# A nanobody on the helix-and-loop face of a LysR substrate-binding domain

## The surface and the starting design

The binder covered a patch of the target built from two short helical stretches and the loops around them. Much of it was greasy, with prolines, leucines and an alanine, but charged side chains were set among them. The target was a LysR substrate-binding domain-containing protein from Enterobacteriaceae. In this family, such domains typically sense small molecules that tune gene regulation.

The structures and the binding outcomes described here were all computed, and none was measured.

Target sequence: MRRGKLDAALVALPLETSGLSVTPLGWQESMIVALPALWPEAALLSLSLKSLSHRPLFWFKRERNPAFFDYTRHIFSHAGYSPACIEEPLEHDVLLARIAQGDGLSLLPASFSAIQRRGVIFLPLTDTELRISTGLLMLPENVKKLAWLQTVMAQSLINSD

Starting nanobody sequence: EVQLQESGGGLVQAGGSLRLSCAASGSLSNVLIAGWYRQAPGKQREVVAVIFSNDDTGYVDSVKGRFTISRDNAKNTVYLQMNSLKPEDTAVYYCNVELSKNGGNNEWGKGTLVTVSS

Modelled complex:
């Protein structure tokens, strides 16, 4: 919550929080691969996690979201996916620029495929177990004050593709 | 470093089949990804099929169901079985490999010409 005093944030679930309120928004989406257009994999229709272990993965550090990290690690282990990990840049545009340069791939919510970047291709995974749920994170004292925000956010997400 | 030699191209009528071979000068056991590529006249070289180190395969949409990539590590060879050939498949076919640790420094070979007549 860096830009001014943010009263709420969208977060990936599961999330362990202390002193904060987390409200699930009631939908899940699949994860999708963002990869360099220059790679031969980019010409395919879909990819399996197991086939991507030879490529570096941009991934977040566990301390940012231990519950989601551990959830994904379990899924990776089950799929036989064991990539070398690179620390994910904080800014999304920097991440996409590094992907376009061929530095690695990333796994992102499927809705991110609406964001176009020259040199980056988005492909679906054949692995259907890797999913992301979104929640609204608030200070407990803001829950009633900002209840309208939960309704607006849920309406917007239901209406997207 | 691995040197690659493509073979098996030729002239074939539409609906026919060919099997391309890519003989490697060394072991393929350290190959991260191997692929077949093609270049039609006036076009850029493009991926056709890939085989990963775990033997999973991937195909571009235009050849899926008709082409099969495989490899035989005992013979240090990568194959492309091409069935139900179409005139649009006419191209020079190349193989290439990506080795461990940015080892995609293999030079392209001469390729093997496939001509599919209507």
């Amino acid at each position: 919550m860096r830009r001014g005093k943010l009263d709420a944030a969208l977060v990936a679930l599961p999330l362990e929080t202390s002193g904060l309120s987390v409200t699930p928004l009631g939908w899940q989406e699949s994860m999708i691969v963002a990869l360099p257009a220059l790679w031969p994999e980019a010409a395919l229709l879909s990819l399996s996690l197991k086939s991507l272990s030879h490529r570096p993965l941009f991934w977040f550090k566990r301390e940012r979201n231990p519950a989601f990290f551990d959830y994904t690690r379990h899924i990776f282990s089950h799929a036989g996916y064991s990539p070398a990990c690179i620390e994910e840049p904080l800014e999304h545009d920097v991440l996409l620029a590094r992907i376009a340069q061929g530095d690695g791939l990333s796994l992102l919510p499927a809705s991110f495929s609406a964001i176009q970047r020259r040199g980056v291709i988005f492909l679906p995974l054949t692995d259907t177990e890797l999913r992301i749920s979104t929640g609204l994170l608030m200070l407990p004292e803001n829950v009633k004050k900002l209840a309208w925000l939960q309704t607006v956010m849920a309406q917007s997400l239901i209406n997207s593709d | 470093e691995v040197q690659l030699q493509e073979s098996g191209g030729g002239l074939v009528q539409a609906g026919g089949s060919l099997r391309l071979s890519c003989a490697a000068s060394g072991s393929l056991s350290n190959v991260l990804i191997a692929g077949w590529y093609r270049q039609a006249p006036g076009k850029q070289r493009e991926v056709v099929a890939v085989i990963f180190s775990n033997d999973d395969t991937g195909y571009v949409d235009s050849v899926k169901g008709r082409f099969t990539i495989s490899r035989d590590n005992a013979k240090n060879t990568v194959y492309l079985q091409m069935n139900s050939l179409k005139p649009e498949d006419t191209a020079v076919y190349y193989c290439n490999v990506e080795l461990s640790k940015n080892g995609g420094n293999n030079e392209w070979g001469k390729g093997t010409l496939v001509t599919v007549s209507s």

Residues are numbered sequentially along each chain, not by an antibody scheme.

In the starting design, the binder's CDR1 placed Leu32 on the target's His54 and Ile33 on its Glu41. In CDR2, Val50 packed on target Leu44, Phe52 lay against Glu41, Ser51 and His54, and Asp56 hydrogen-bonded to Ser51. CDR3 contributed Glu98, which formed a salt bridge with target Arg55. Three framework residues of the binder filled in the edge: Val47 on Pro40, Val60 on Ala43 and Asp61 on Leu45.

## The CDR2 tip near His54

The first candidate carried S53P in CDR2. Versus the parent, here the starting design, it was predicted to be stronger, and it became the new parent. Ser53 had made no steady contact with the target, whereas Pro53 packed on the target's His54. Elsewhere, binder Val50 gained packing on Pro40 and Val60 lost its contact with Ala43. A likely reason is that proline offered a larger nonpolar surface to the histidine than serine's small polar side chain could.

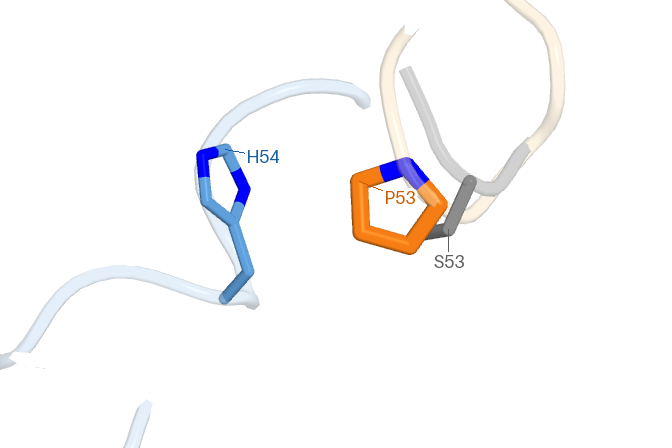
S53P beside target His54, with the old side chain in gray, the new one in orange and the target residue in blue. Throughout, dashed lines are the polar contacts of just the one model drawn; a bond that most other predictions lack is treated as absent in the text.

## CDR1 and its neighbors around Pro40

The next candidate combined I33V + N54T + Y59N, one substitution in CDR1 and two in CDR2. With these swapped in, the binder was predicted to end up binding just about like the parent, which was kept. Ile33 had packed on target Pro40 and Glu41; Val33 made only faint contact there and with His54 and Arg55. The side chain of Asn54 had hydrogen-bonded to the backbone of target Lys50, while Thr54 packed against that lysine instead. Position 59 touched Leu44 only lightly, before and after. Val60 regained Ala43, but Val47 lost Pro40 and Ala43, and Asp56 lost its hydrogen bond to Ser51. The contacts do not explain why these losses carried no clear predicted cost.

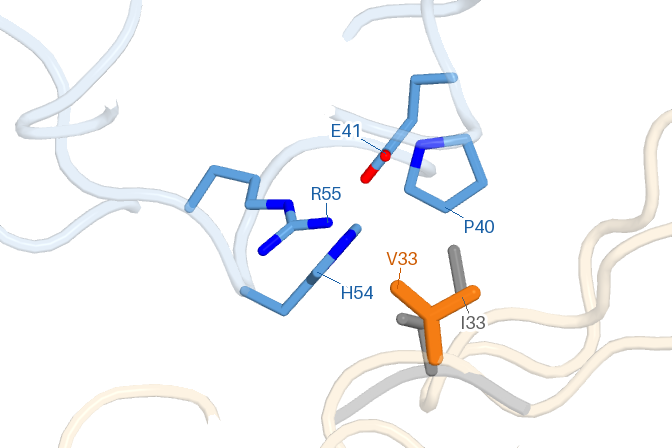
I33V near target residues Pro40, Glu41, His54 and Arg55.

Another candidate joined I33L + P53S + K101P, touching all three CDRs. For this variant, the predicted binding affinity held roughly steady, and the parent stayed in place. Leu33 kept the packing on target Pro40 but not on Glu41. Ser53 gave up the contact with His54, while Pro101, replacing a lysine that had made no steady contact, packed on target Pro56. Val47 lost Ala43. One hydrophobic contact was gained as another was lost, which may be why the prediction barely moved.

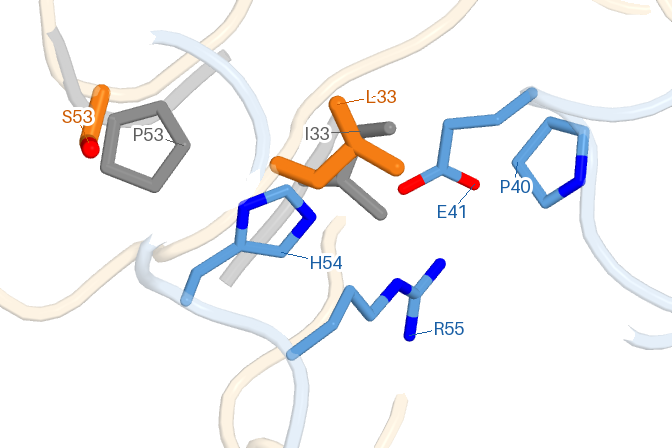
I33L and P53S near target residues Pro40, Glu41, His54 and Arg55.

## The CDR3 acid facing Arg55

E98L changed a single residue in CDR3. Under this variant, interaction with the target was predicted to be strongly disfavoured, so the parent was retained. Glu98 had formed a salt bridge with the target's Arg55. Leucine carries no charge and cannot replace that pairing, which probably accounts for much of the drop. The variant's own placement on the target could not be modelled reliably, so what Leu98 would do there remains unknown.

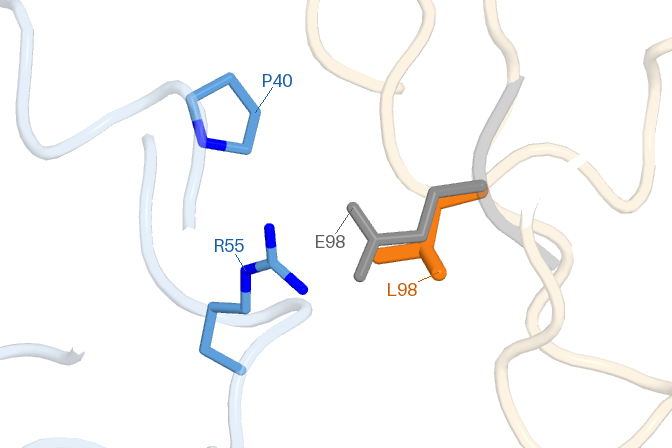
E98L laid onto the parent's pose, near target residues Pro40 and Arg55.

## CDR3 beside Pro56, with CDR1

The next candidate brought together I33L + K101P + N106Q, one substitution in CDR1 and two in CDR3. Set against the parent, it was predicted to be the stronger binder, and it took over as parent. Leu33 packed on target Pro40, again without Glu41. Pro101 packed on target Pro56, and its backbone hydrogen-bonded to Arg55. The backbone of binder Asn102 also gained a hydrogen bond to target Trp39, while Val47 lost Ala43. Position 106 had no steady contact in either form. The added CDR3 contacts plausibly helped, but the three substitutions arrived together, so none can be credited alone.

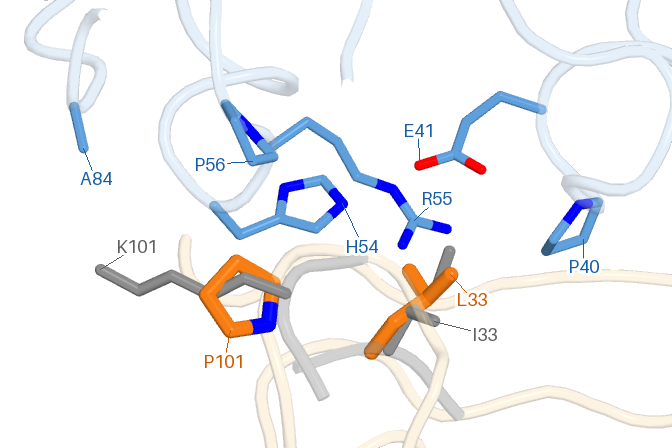
I33L and K101P near target residues Pro40, Glu41, Arg55 and Pro56.

## Farther along CDR3

N105E placed an acid in CDR3. Swapping it in was predicted to leave a binder about equivalent to the parent, which did not change. Neither Asn105 nor Glu105 made a steady contact with the target. With no partner nearby, the added negative charge probably had little to act on.

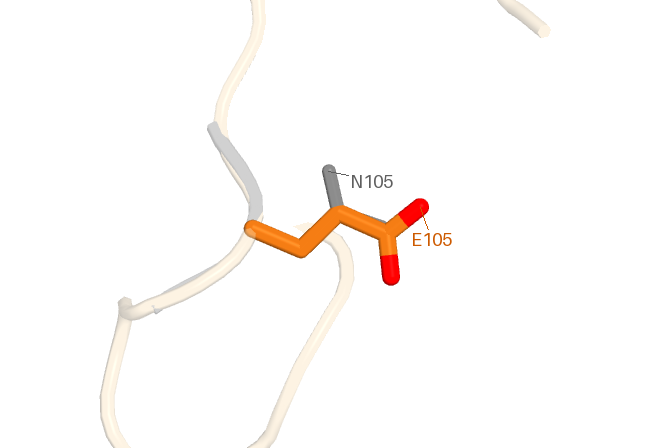
N105E in CDR3, with no target residue close enough to be drawn.

G104A altered the neighboring position. For this variant too, predicted affinity stayed about level, and the parent was kept. Gly104 had no steady target contact, and neither did Ala104. The substitution added only a small nonpolar group away from the target, which fits the flat result.

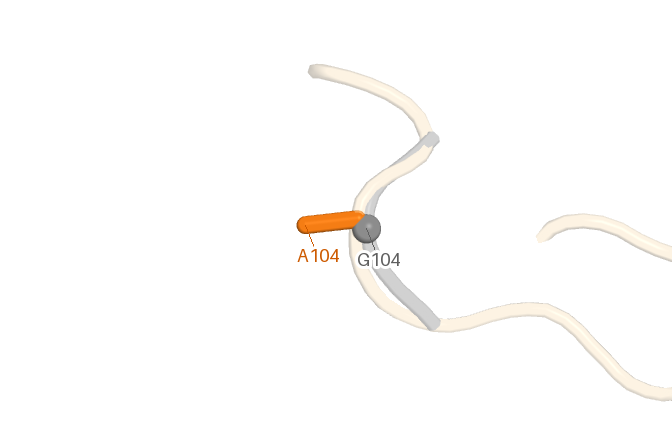
G104A in CDR3, with no target residue close enough to be drawn.

## CDR2 across Leu44, Ser51 and His54

A candidate with P53S + G58R + E98G changed two CDR2 positions and one in CDR3. Under this combination, interaction with the target was predicted to be far less favourable, and the parent remained. In the parent, Pro53 packed on target His54, Gly58 lightly met Leu44, and Glu98 held its salt bridge with Arg55. The model gave no dependable placement for the replacements. Glycine has no side chain with which to keep the charge pairing, a plausible contributor, but this candidate alone cannot divide the loss among its three substitutions.

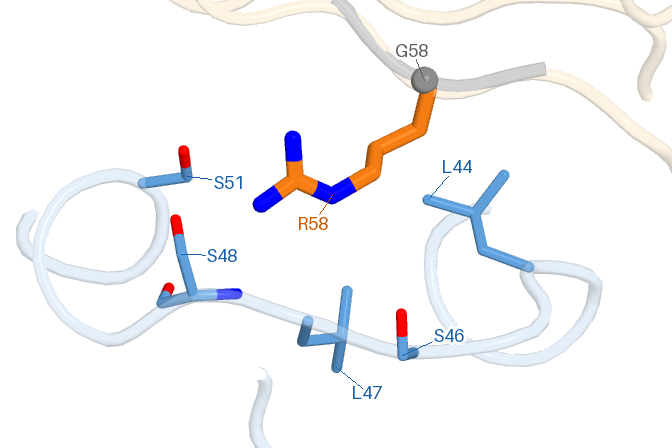
G58R laid onto the parent's pose, near target residues Leu44, Ser46, Leu47, Ser48 and Ser51.

D55G removed an acid from CDR2. Compared with the parent, it was predicted to be about equivalent, and it was not carried forward. Asp55 had no steady contact with the target, and Gly55 had none either. The lost charge had no evident partner across the interface, consistent with the small effect.

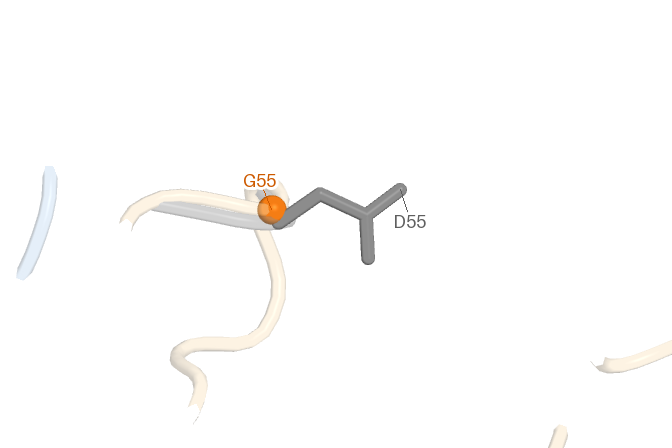
D55G in CDR2, with no target residue close enough to be drawn.

F52L replaced an aromatic residue in CDR2. With it, the binder was predicted to end up much weaker, and the parent stood. Phe52 had packed on target Glu41, Ser51 and His54 together. Leucine is also hydrophobic, but it is smaller and lacks the flat aromatic ring, so it probably could not cover the same ground. No reliable pose was obtained for the variant to show what contacts remained.

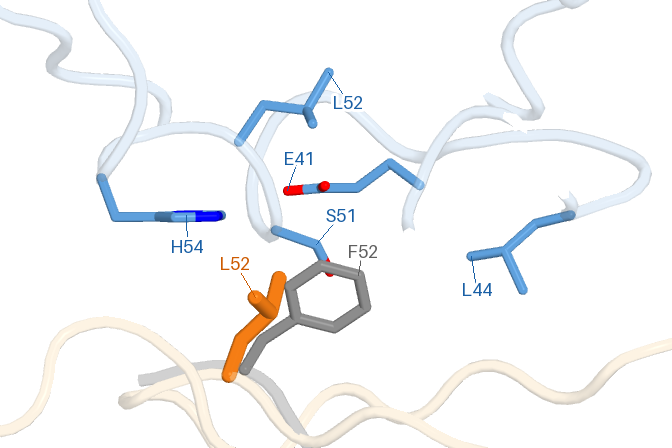
F52L laid onto the parent's pose, near target residues Glu41, Leu44, Ser51 and His54.

## All three loops around His54

The next candidate carried L32A + N54D + P101K, with one substitution in each CDR. Its predicted binding affinity declined, and the parent was retained. Position 32 met target His54 only faintly, as leucine or as alanine. Asp54 packed on target Lys50 but lost the hydrogen bond that Asn54 had made to its backbone. Lys101 packed on His54, giving up both Pro56 and the backbone hydrogen bond to Arg55. The salt bridge from binder Asp56 to Lys50 and the Asn102 backbone bond to Trp39 disappeared as well. Loss of these polar contacts may underlie the decline, though the substitutions cannot be separated.

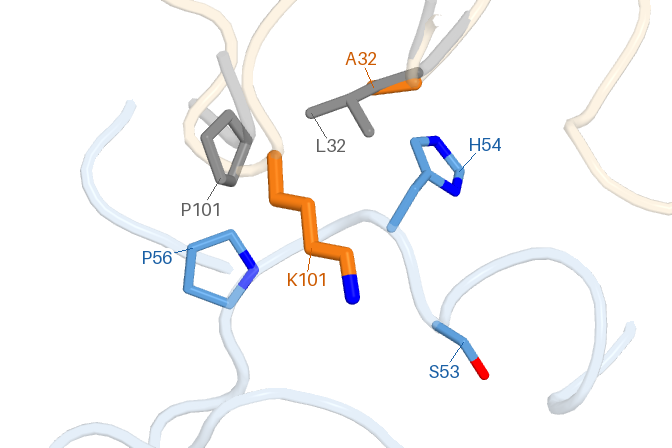
L32A and P101K near target residues Ser53, His54 and Pro56.

## The CDR2 floor and the Leu44 edge

V50I enlarged a hydrophobic side chain in CDR2. Under this variant, interaction with the target was predicted to be essentially unaffected, and the parent stayed. Val50 had packed on target Pro40; Ile50 reached Pro40, Glu41 and Leu44. Both side chains are nonpolar and similar in character, which may be why the extra contact brought no clear predicted gain.

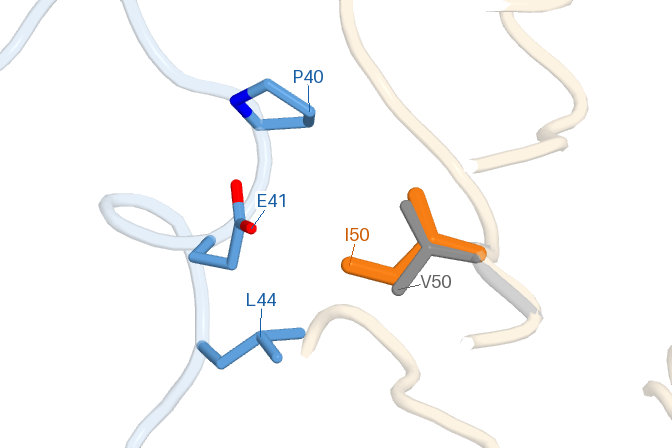
V50I near target residues Pro40, Glu41 and Leu44.

G58R was then tried alone. Relative to the parent, it was predicted to be far weaker, and the parent was unchanged. Gly58 had lightly met target Leu44, and Arg58 packed on it more fully. Even so, Asp56 lost its salt bridge with Lys50. A long, charged side chain is probably a poor replacement for glycine beside a leucine, although the contacts do not fully explain so large a drop. This result also indicates that G58R could by itself have produced a large loss in the earlier triple combination.

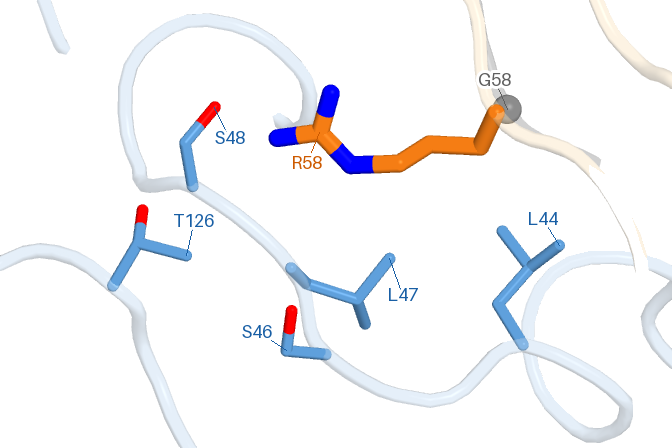
G58R near target residues Leu44, Ser46, Leu47, Ser48 and Thr126.

## CDR2 and the outer CDR3 together

P53S + G104R + N105D came as a set. Swapped in together, they were predicted to give a binder much like the parent, which was kept. Arg104 formed a salt bridge with target Asp103 and hydrogen-bonded to the backbone of target Gln101. Asp105 had no steady contact. Ser53 lost His54, though binder Leu32 now packed there, and Asp56 lost its salt bridge with Lys50. The arginine's opposite charge suits Asp103, but the contacts do not settle why no net gain was predicted.

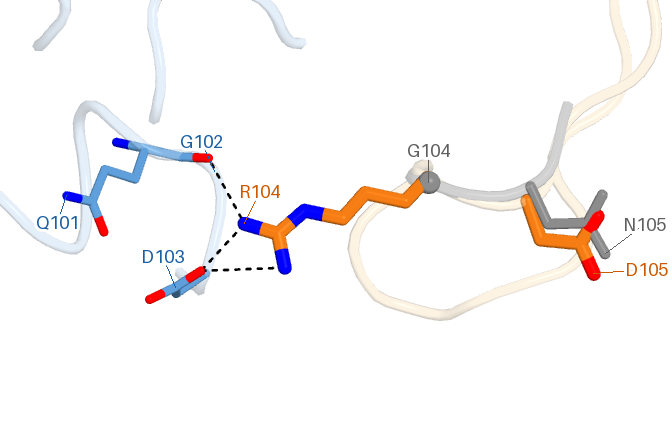
G104R and N105D near target residues Gln101, Gly102 and Asp103.

P53S was also tested alone. For this variant, predicted affinity held about steady, and the parent was not replaced. Ser53 lost the packing on target His54, Asn54 lost its hydrogen bond to the Lys50 backbone, and Asp56 lost its salt bridge with Lys50. Leu32, however, gained packing on His54, and that nonpolar contact may have offset part of the loss.

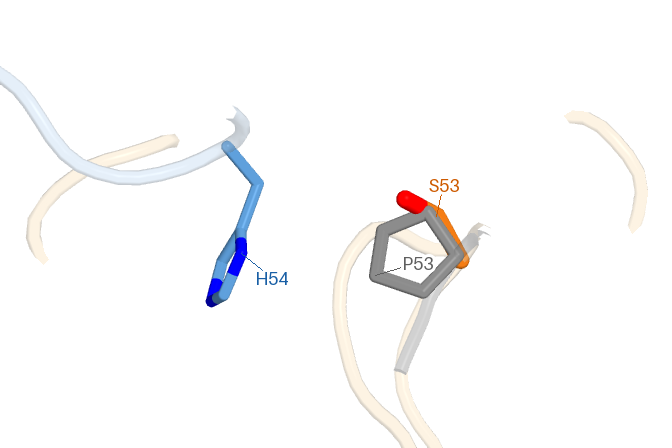
P53S near target His54.

## The best design

The overall best was the parent carrying S53P + I33L + K101P + N106Q, predicted to bind far more strongly than the starting design.

Best design sequence: EVQLQESGGGLVQAGGSLRLSCAASGSLSNVLLAGWYRQAPGKQREVVAVIFPNDDTGYVDSVKGRFTISRDNAKNTVYLQMNSLKPEDTAVYYCNVELSPNGGNQEWGKGTLVTVSS

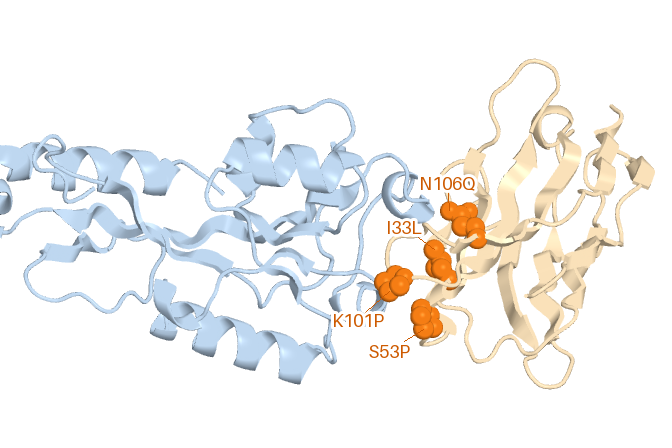
The whole final complex, with the target in pale blue, the binder in pale orange and the side chains that differ from the start as orange spheres.

## What this target wants from a binder

The predictions favor an acid at binder position 98 to pair with target Arg55. Leucine there was predicted to be far weaker, and glycine appeared only in a poor combination. They also favor phenylalanine at position 52, where its aromatic side chain spans Glu41, Ser51 and His54; leucine fell well short.

Near Pro40, positions 33 and 50 suit hydrophobic side chains, and the exact shape seemed to matter little. Valine and leucine at 33 were tried only within combinations, while isoleucine at 50 was tested alone. Position 58 is best kept as glycine, since arginine brought a large predicted loss.

Proline at 101 is promising for its contacts with Pro56 and Arg55, but its own contribution was never isolated. Proline at 53 helped the starting design, yet reverting it to serine later changed little, so its value seems to depend on the surrounding sequence. Asn54 and Asp56 offered polar contacts to Lys50 and Ser51, but losing some of these did not always lower predicted binding.

Positions 55, 104 and 105 tolerated the changes tried and look like weak levers. The main things to avoid are losing the acid at 98, trimming the aromatic at 52 and adding a long charged side chain at 58.